Scientist: The target is the co-chaperonin GroES: MNLRPLHDRVIVKRVENETKTASGIVIPDSAAEKPDQGEVLAVGPGKKNDKGELGAMAVKVGDRVLFGKYSGQTVKVDGDELLVMKEEDLFAVVEK

The starting nanobody, numbered sequentially along its chain, is: EVQLVESGGGLVQAGGSLRLSCVASGITIKNNILAWYRQPPGNERDWVATIYRKLPFYADSVKGRFTVSRDNAKNTLYLQMNSLEPEDTATYYCWDSKNEIWGQGTLVTVSS

The predicted pose of the binder on its target:
Amino acid sequence: MNLRPLHDRVIVKRVENETKTASGIVIPDSAAEKPDQGEVLAVGPGKKNDKGELGAMAVKVGDRVLFGKYSGQTVKVDGDELLVMKEEDLFAVVEK
Amino acid sequence: EVQLVESGGGLVQAGGSLRLSCVASGITIKNNILAWYRQPPGNERDWVATIYRKLPFYADSVKGRFTVSRDNAKNTLYLQMNSLEPEDTATYYCWDSKNEIWGQGTLVTVSS
Repeated sequence: MNLRPLHDRVIVKRVENETKTASGIVIPDSAAEKPDQGEVLAVGPGKKNDKGELGAMAVKVGDRVLFGKYSGQTVKVDGDELLVMKEEDLFAVVEK
Repeated sequence: EVQLVESGGGLVQAGGSLRLSCVASGITIKNNILAWYRQPPGNERDWVATIYRKLPFYADSVKGRFTVSRDNAKNTLYLQMNSLEPEDTATYYCWDSKNEIWGQGTLVTVSS
């Protein structure tokens, strides 16, 4: 099954949150409370405005992104769990 | 040493085909999120295709014409480019998300 994101949709693979420091700092809340992270696998062409022009997408493939634990729709493809999300569901891009 | 090396670029007429290769050294690419990007002359680097395990993803501009694939035994990523158009002219780069490394690029020129 091949997925192509439509409009402003993005396809994301969840990644493990960064958890440890040299000082042994514990994750401040339960792990279930903090935002999830993912890596962007594919980005839709954007949403058309009223003039039919495509809006630019704020994220690109390879970006590490933060989003809410329950955001998007989970799709299982050939044993892999992927998320289909709207751009607006993403909180931030983790910058290097 | 850790590196990605692209090859297979060249000059081709519109309607033609090319197959790009990206050989990984010093790392294994099995199960990594791997991508092809391209940078047209004087423009920003654009995403072309991604492969994650067996799952390919394509930019709208190349769907139906390009095929991304991976040979884990050869530690190599491929891009089969068919029905090439002049707007496909660019330097093509491979990228490995896990190790966060780029290849050096291979130039593809499509003449009309």

Colleague: Every structure and outcome here is a computed prediction, with no binding measurement behind it.

Scientist: What does Y52W, in the nanobody's CDR2 loop, do?

Colleague: The modelled interface improves, and this mutant becomes the running best. Tyrosine lies against the target's K13 and L41. Tryptophan keeps those contacts and also reaches the target's D80 and L82, although the binder's L55 loses touch with target D78. The larger ring probably helps by covering more of this patch of leucines and charged side chains.

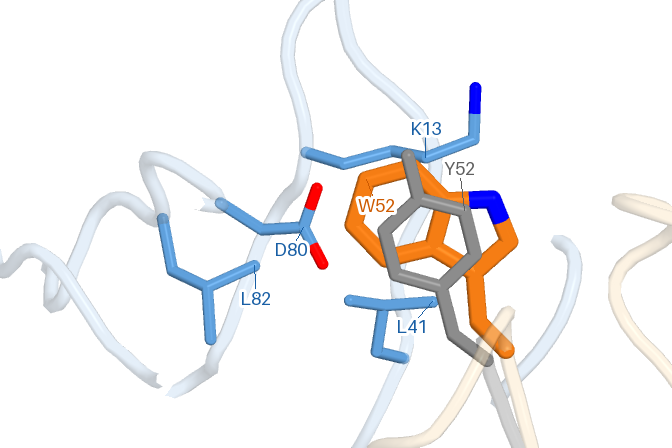
Y52W, with the old side chain in gray, the new one in orange and target residues K13, L41, D80 and L82 in blue. Each close-up shows one of several predicted models, with close polar atoms joined by dashes; the description keeps to bonds found in a majority of the models.

Scientist: With W52 carried forward, what about S97R in CDR3?

Colleague: It scores above the running best and is kept. Serine only grazes the target's E39. Arginine forms a salt bridge with E39, rests against it and target G62, and hydrogen-bonds to the G62 backbone. It also brings a positive charge near the target's R64, but the new interactions appear to outweigh that repulsion.

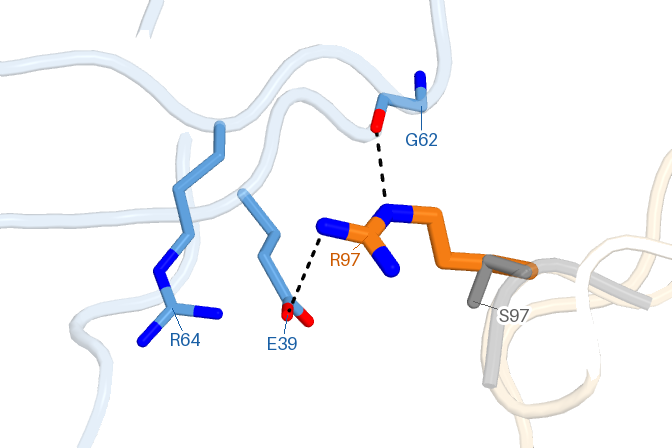
S97R beside target residues E39, G62 and R64.

Scientist: How does F57K in CDR2 fare?

Colleague: The calculation strongly disfavors it, so F57 stays. Phenylalanine sits on a nonpolar patch formed by the target's I11, L41, A42 and L82. With lysine, the nanobody cannot be placed reliably, leaving no new contacts to interpret. A likely cause is the cost of trading a broad hydrophobic ring for a charge with no partner in that patch.

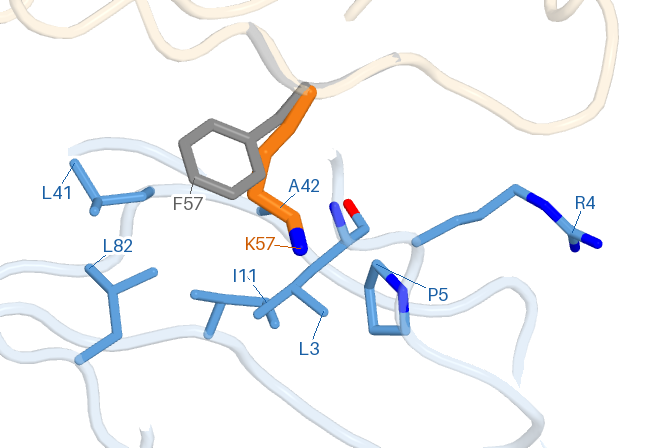
F57K laid onto the earlier design's pose, with target residues including I11, L41, A42 and L82.

Scientist: And R53Y, in the same loop?

Colleague: That mutant scores far below the running best. Arginine lies against the target's D80 and forms a salt bridge with it, whereas the tyrosine mutant has no dependable predicted arrangement. A neutral ring cannot replace the charge pairing, which may explain the drop.

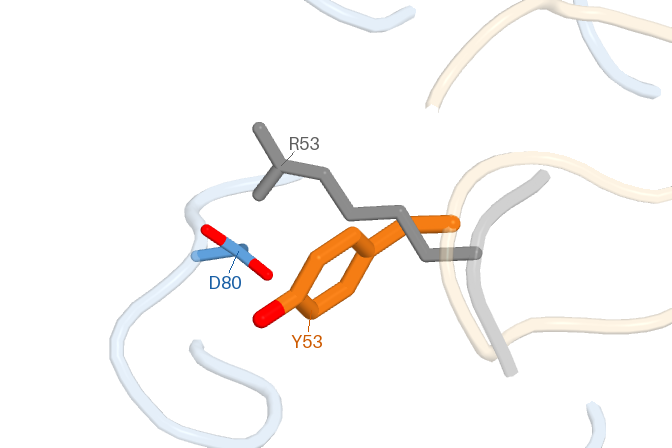
R53Y next to the target's D80.

Scientist: What happens with E100M in CDR3?

Colleague: The modelled interface deteriorates sharply, and E100 is retained. Glutamate contacts the target's terminal residue, K96, and makes a salt bridge to it. The methionine mutant's position on the target is uncertain. Methionine offers length but no charge, so I infer that the negative charge is what matters here.

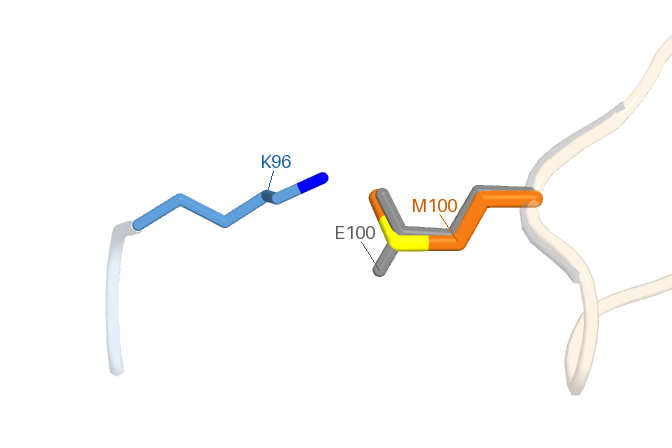
E100M superimposed on the earlier design's pose, near target K96.

Scientist: What does the calculation make of L34V in CDR1?

Colleague: It favors the mutation, and V34 joins the running best. Neither leucine nor valine makes a lasting contact with the target, so the contacts do not explain the gain. The smaller, beta-branched side chain might influence how the nanobody holds neighboring residues, but that is conjecture.

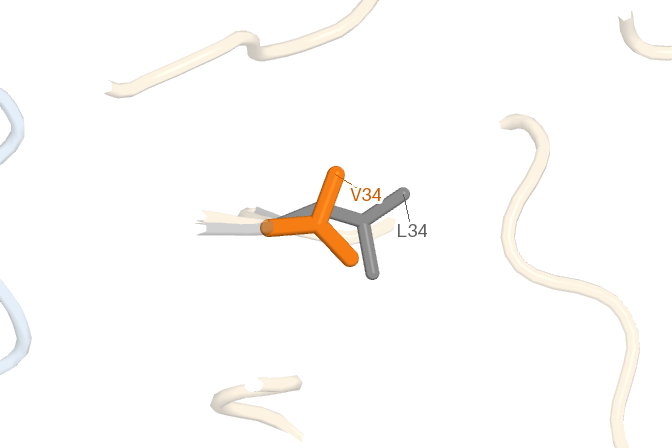
L34V, with no target residue close enough to be drawn.

Scientist: Suppose CDR2 takes two mutations together, T50H+L55M.

Colleague: The pair is heavily disfavored and is dropped. In the running best, T50 touches the target's L41 and hydrogen-bonds to its backbone, while L55 leans on target V77, D80 and L82. The mutant yields no trustworthy complex. Histidine may be too bulky for threonine's place, but this mutant cannot separate the effects of the two mutations.

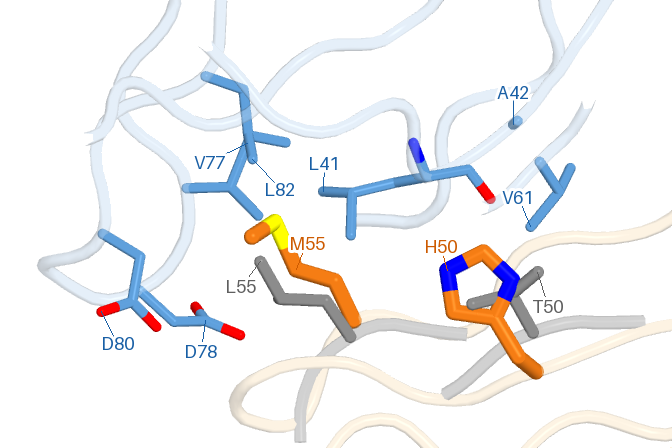
T50H+L55M laid onto the earlier design's pose, with target residues including L41, V61, V77, D80 and L82.

Scientist: What about L55F alone?

Colleague: It scores below the running best. Phenylalanine meets the same target residues as leucine: V77, D80 and L82. Elsewhere, the binder's K54 gains a salt bridge with target D80, but the binder's T50, W52 and D60 lose their packing against target L41, D80 and P45, respectively. Accommodating the larger ring seems to disturb the fit in other places.

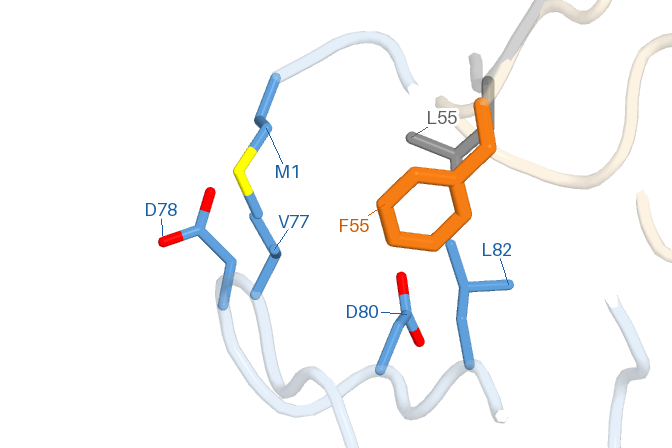
L55F among target residues M1, V77, D78, D80 and L82.

Scientist: And P56L, one residue along CDR2?

Colleague: The modelled interface deteriorates, so proline stays. Proline touches the target's N2. Leucine does too, and its backbone hydrogen-bonds to those of target M1 and L3. The binder's F57 gains contact with L3, while its Y58 meets N2 and forms a backbone hydrogen bond with L3. However, binder I33 no longer rests against target K13, nor binder T50 against target L41. A closer fit to the target's N-terminus may come at the expense of the fit on its strands.

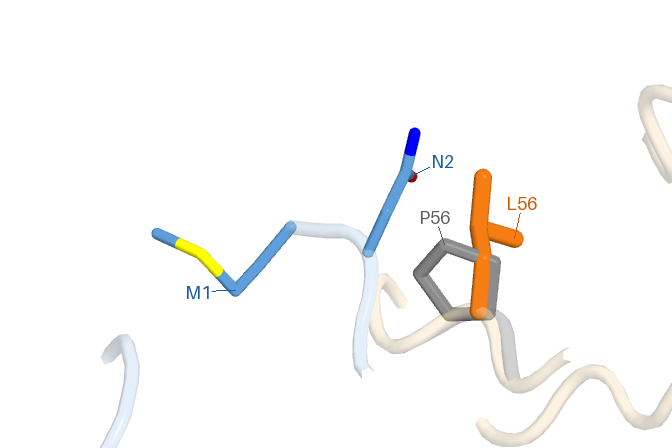
P56L alongside target residues M1 and N2.

Scientist: How does T50I come out?

Colleague: It is disfavored by the calculation. Isoleucine touches the target's L41 and V61, but threonine's hydrogen bond to the L41 backbone is gone. The binder's W47 also parts from target A42, its F57 from target L82, and its D60 loses a salt bridge with target R4. Isoleucine is branched like threonine but has no hydroxyl, which suggests that extra nonpolar contact cannot make up for that bond.

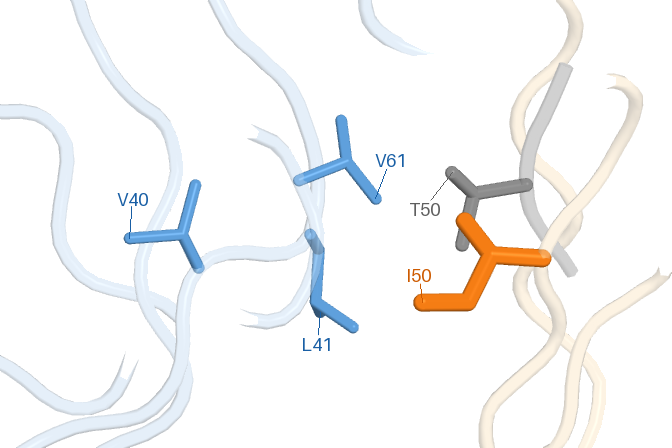
T50I with target residues V40, L41 and V61.

Scientist: What is the result of L55H+N99Y, in CDR2 and CDR3?

Colleague: The modelled interface improves, and both mutations are carried forward. Histidine keeps leucine's contacts with the target's V77 and D80, gives up L82 and adds a hydrogen bond to D80. The binder's F57 also picks up target L3. At binder position 99, neither asparagine nor tyrosine contacts the target consistently. A polar ring beside an aspartate is a plausible source of the gain, but neither mutation appears alone, so the credit belongs to the pair.

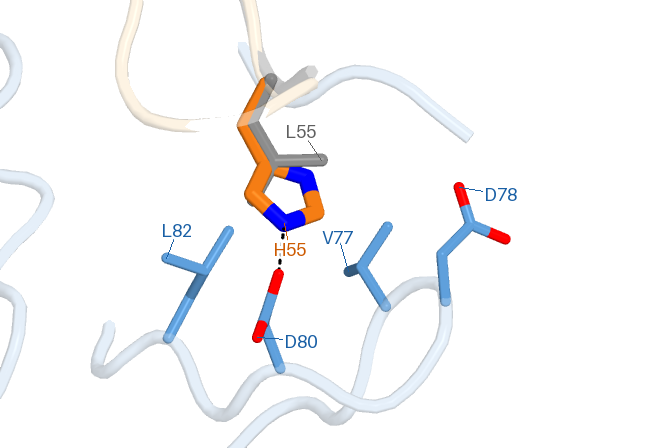
L55H near target residues V77, D78, D80 and L82.

Scientist: From that design, what does W52Q do?

Colleague: It falls far below the running best. Tryptophan spans the target's K13, L41, D80 and L82, while glutamine reaches only L41. The binder's H55 gains contact with target D78, but its I33 and T50 lose their packing against target K13 and L41. Its framework residue Y37 also loses a hydrogen bond to the backbone of target V61. The broad ring appears to support the fit well beyond its own contacts.

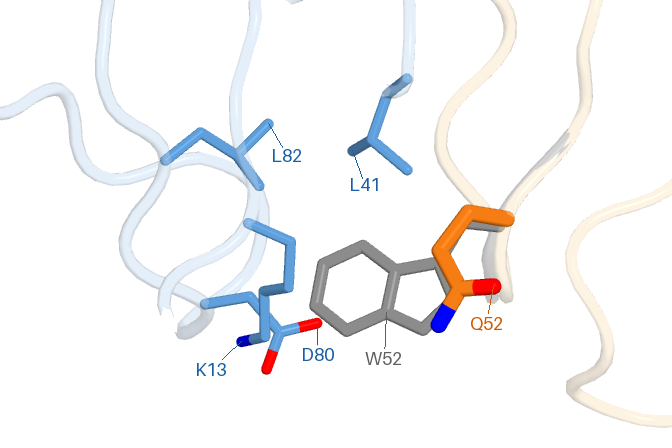
W52Q facing target residues K13, L41, D80 and L82.

Scientist: And the CDR2 pair T50V+R53K?

Colleague: The calculation disfavors it, and neither mutation is kept. Lysine preserves arginine's salt bridge with the target's D80. Valine touches target V61 instead of L41 and lacks the bond to the L41 backbone. Binder H55 gains a hydrogen bond to the backbone of target V77, but binder Y37 loses its own to V61, and binder W47 and F57 separate from target A42 and L82. The resemblance to T50I points toward the missing hydroxyl, though R53K may contribute.

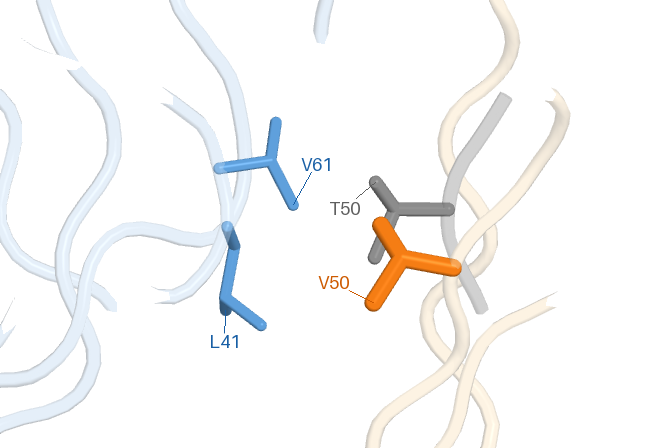
T50V beside target residues L41 and V61.

Scientist: Where does T50M land?

Colleague: Far below the running best. Threonine fits against the target's L41 and bonds to its backbone, but with methionine the prediction settles on no reliable placement. Methionine lacks the hydroxyl, as isoleucine and valine do, and its greater length may also crowd the site.

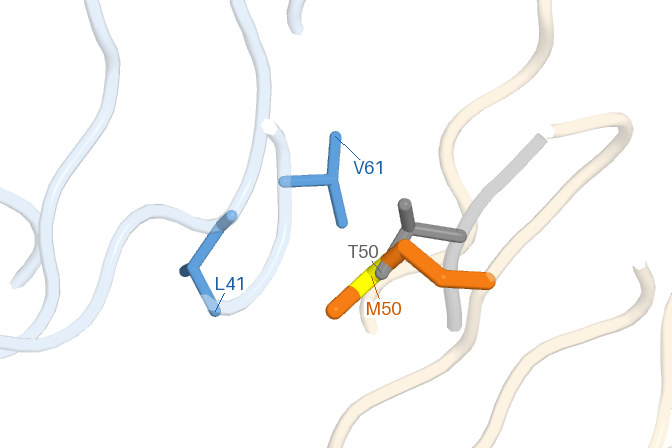
T50M with the target's L41 and V61.

Scientist: What about F57Q?

Colleague: The modelled interface deteriorates severely. By this stage phenylalanine contacts the target's L3 as well as I11, L41, A42 and L82, and the glutamine mutant is too uncertain for its contacts to be read. Glutamine is neutral, so charge is probably not the whole explanation for F57K. Both mutations take a hydrophobic ring away from a hydrophobic patch.

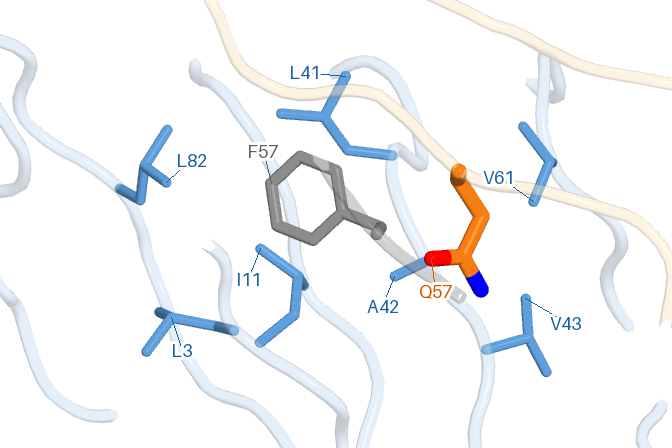
F57Q among target residues including L3, I11, L41, A42 and L82.

Scientist: How does I33L+T50W, across CDR1 and CDR2, compare?

Colleague: It is strongly disfavored. The binder's I33 normally lies across target K13, E39 and L41, and its T50 bonds to the backbone of that same L41. No credible arrangement emerges for the mutant. A bulky tryptophan at position 50 is a reasonable suspect, given the other substitutions there, but I33L changes at the same time.

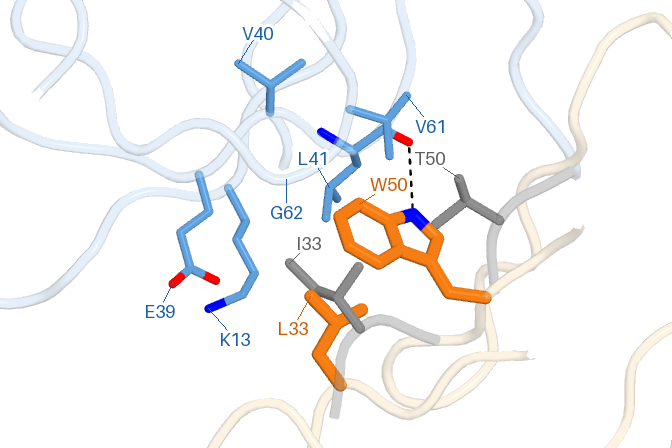
I33L+T50W with target residues K13, E39, V40, L41, V61 and G62.

Scientist: And F57P?

Colleague: It scores far below the running best, with no well-defined complex. Proline is largely nonpolar, but its small ring is unlikely to cover the target's L3, I11, L41, A42 and L82 as phenylalanine does. It also constrains the backbone and removes an amide hydrogen, which could distort CDR2.

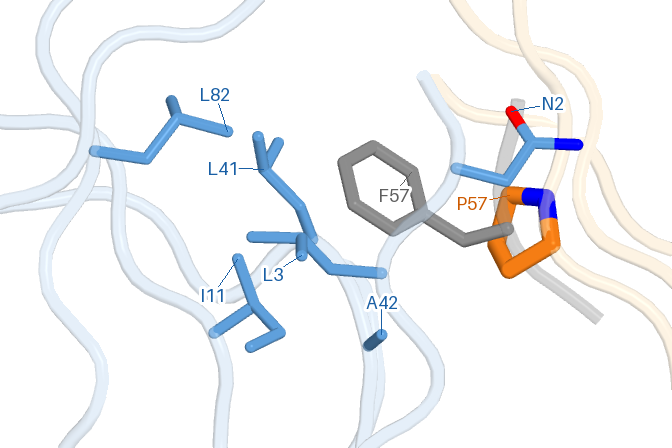
F57P near target residues N2, L3, I11, L41, A42 and L82.

Scientist: What happens with I33L+Y58A, again in CDR1 and CDR2?

Colleague: It scores about level with the running best, which stays as it is. Leucine keeps contact with the target's L41 but loses K13 and E39. At binder position 58, tyrosine and alanine alike only brush target R4. Unless the two mutations offset each other, both positions have some latitude, which adds to the suspicion that T50W drives the drop in I33L+T50W.

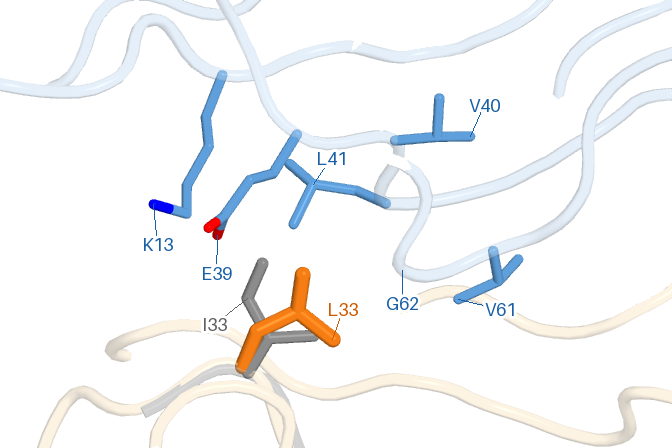
I33L beside target residues including K13, E39 and L41.

Scientist: How does W52R fare?

Colleague: The calculation disfavors it by a wide margin. Tryptophan covers the target's K13, L41, D80 and L82, while the arginine mutant cannot be positioned with any certainty. Arginine could in principle pair with D80, but it would also bring a positive charge toward K13 and the leucines. Together with W52Q, this suggests that the site suits a large aromatic surface.

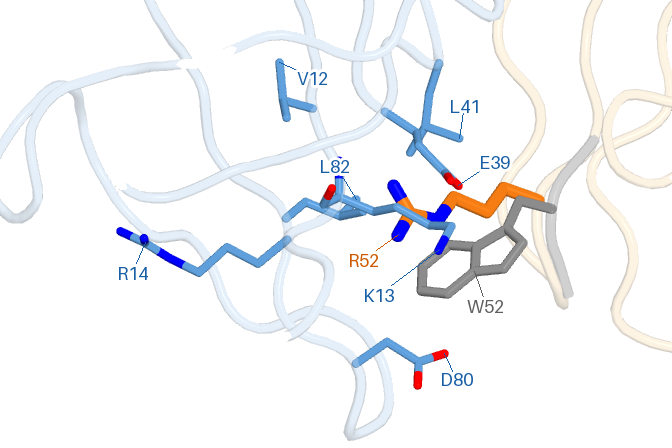
W52R laid onto the earlier design's pose, with target residues including K13, L41, D80 and L82.

Scientist: Which design is best overall?

Colleague: The one carrying L34V+Y52W+L55H+S97R+N99Y. It scores far above the starting nanobody, and its interface is predicted with confidence. Its sequence is: EVQLVESGGGLVQAGGSLRLSCVASGITIKNNIVAWYRQPPGNERDWVATIWRKHPFYADSVKGRFTVSRDNAKNTLYLQMNSLEPEDTATYYCWDRKYEIWGQGTLVTVSS

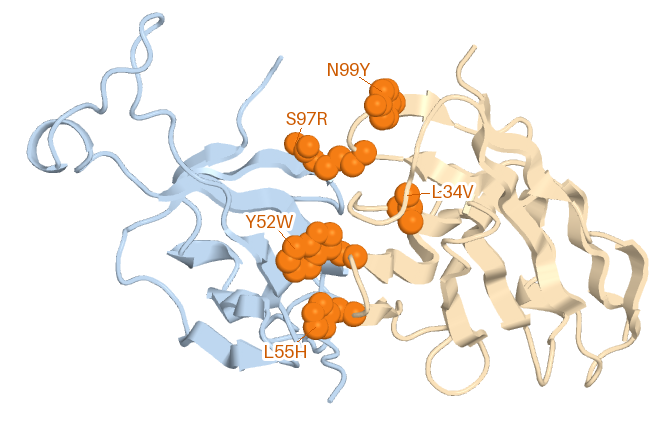
The whole final complex, with the target in pale blue, the binder in pale orange and the side chains that differ from the start as orange spheres.

Scientist: So what does this target want from a binder?

Colleague: The predictions favor aromatic CDR2 side chains over the target's hydrophobic strand residues around L41 and L82, with tryptophan at binder position 52 and phenylalanine at 57. At binder position 50 they favor threonine, which is small and can hydrogen-bond to the backbone of target L41. The nanobody's framework extends this surface, with W47 against target A42, V43 and V61, and Y37 bonded to the V61 backbone.

Around that center, they favor complementary charges: the binder's R53, R97, E100 and D60 pair with the target's D80, E39, K96 and R4, respectively. Histidine at binder position 55 adds a hydrogen bond to target D80, though it is only seen together with Y99. The binder's V34 is favored for reasons the contacts do not reveal.

The calculation argues against flexible polar or charged replacements for the binder's rings at 52 and 57, proline at 57, and removing the charge at 53 or 100. Every mutant that replaces T50 is disfavored, most strongly those with histidine, methionine or tryptophan there. New contacts at the edge, as with L55F and P56L, are also no guarantee of stronger predicted binding when packing near the center is lost.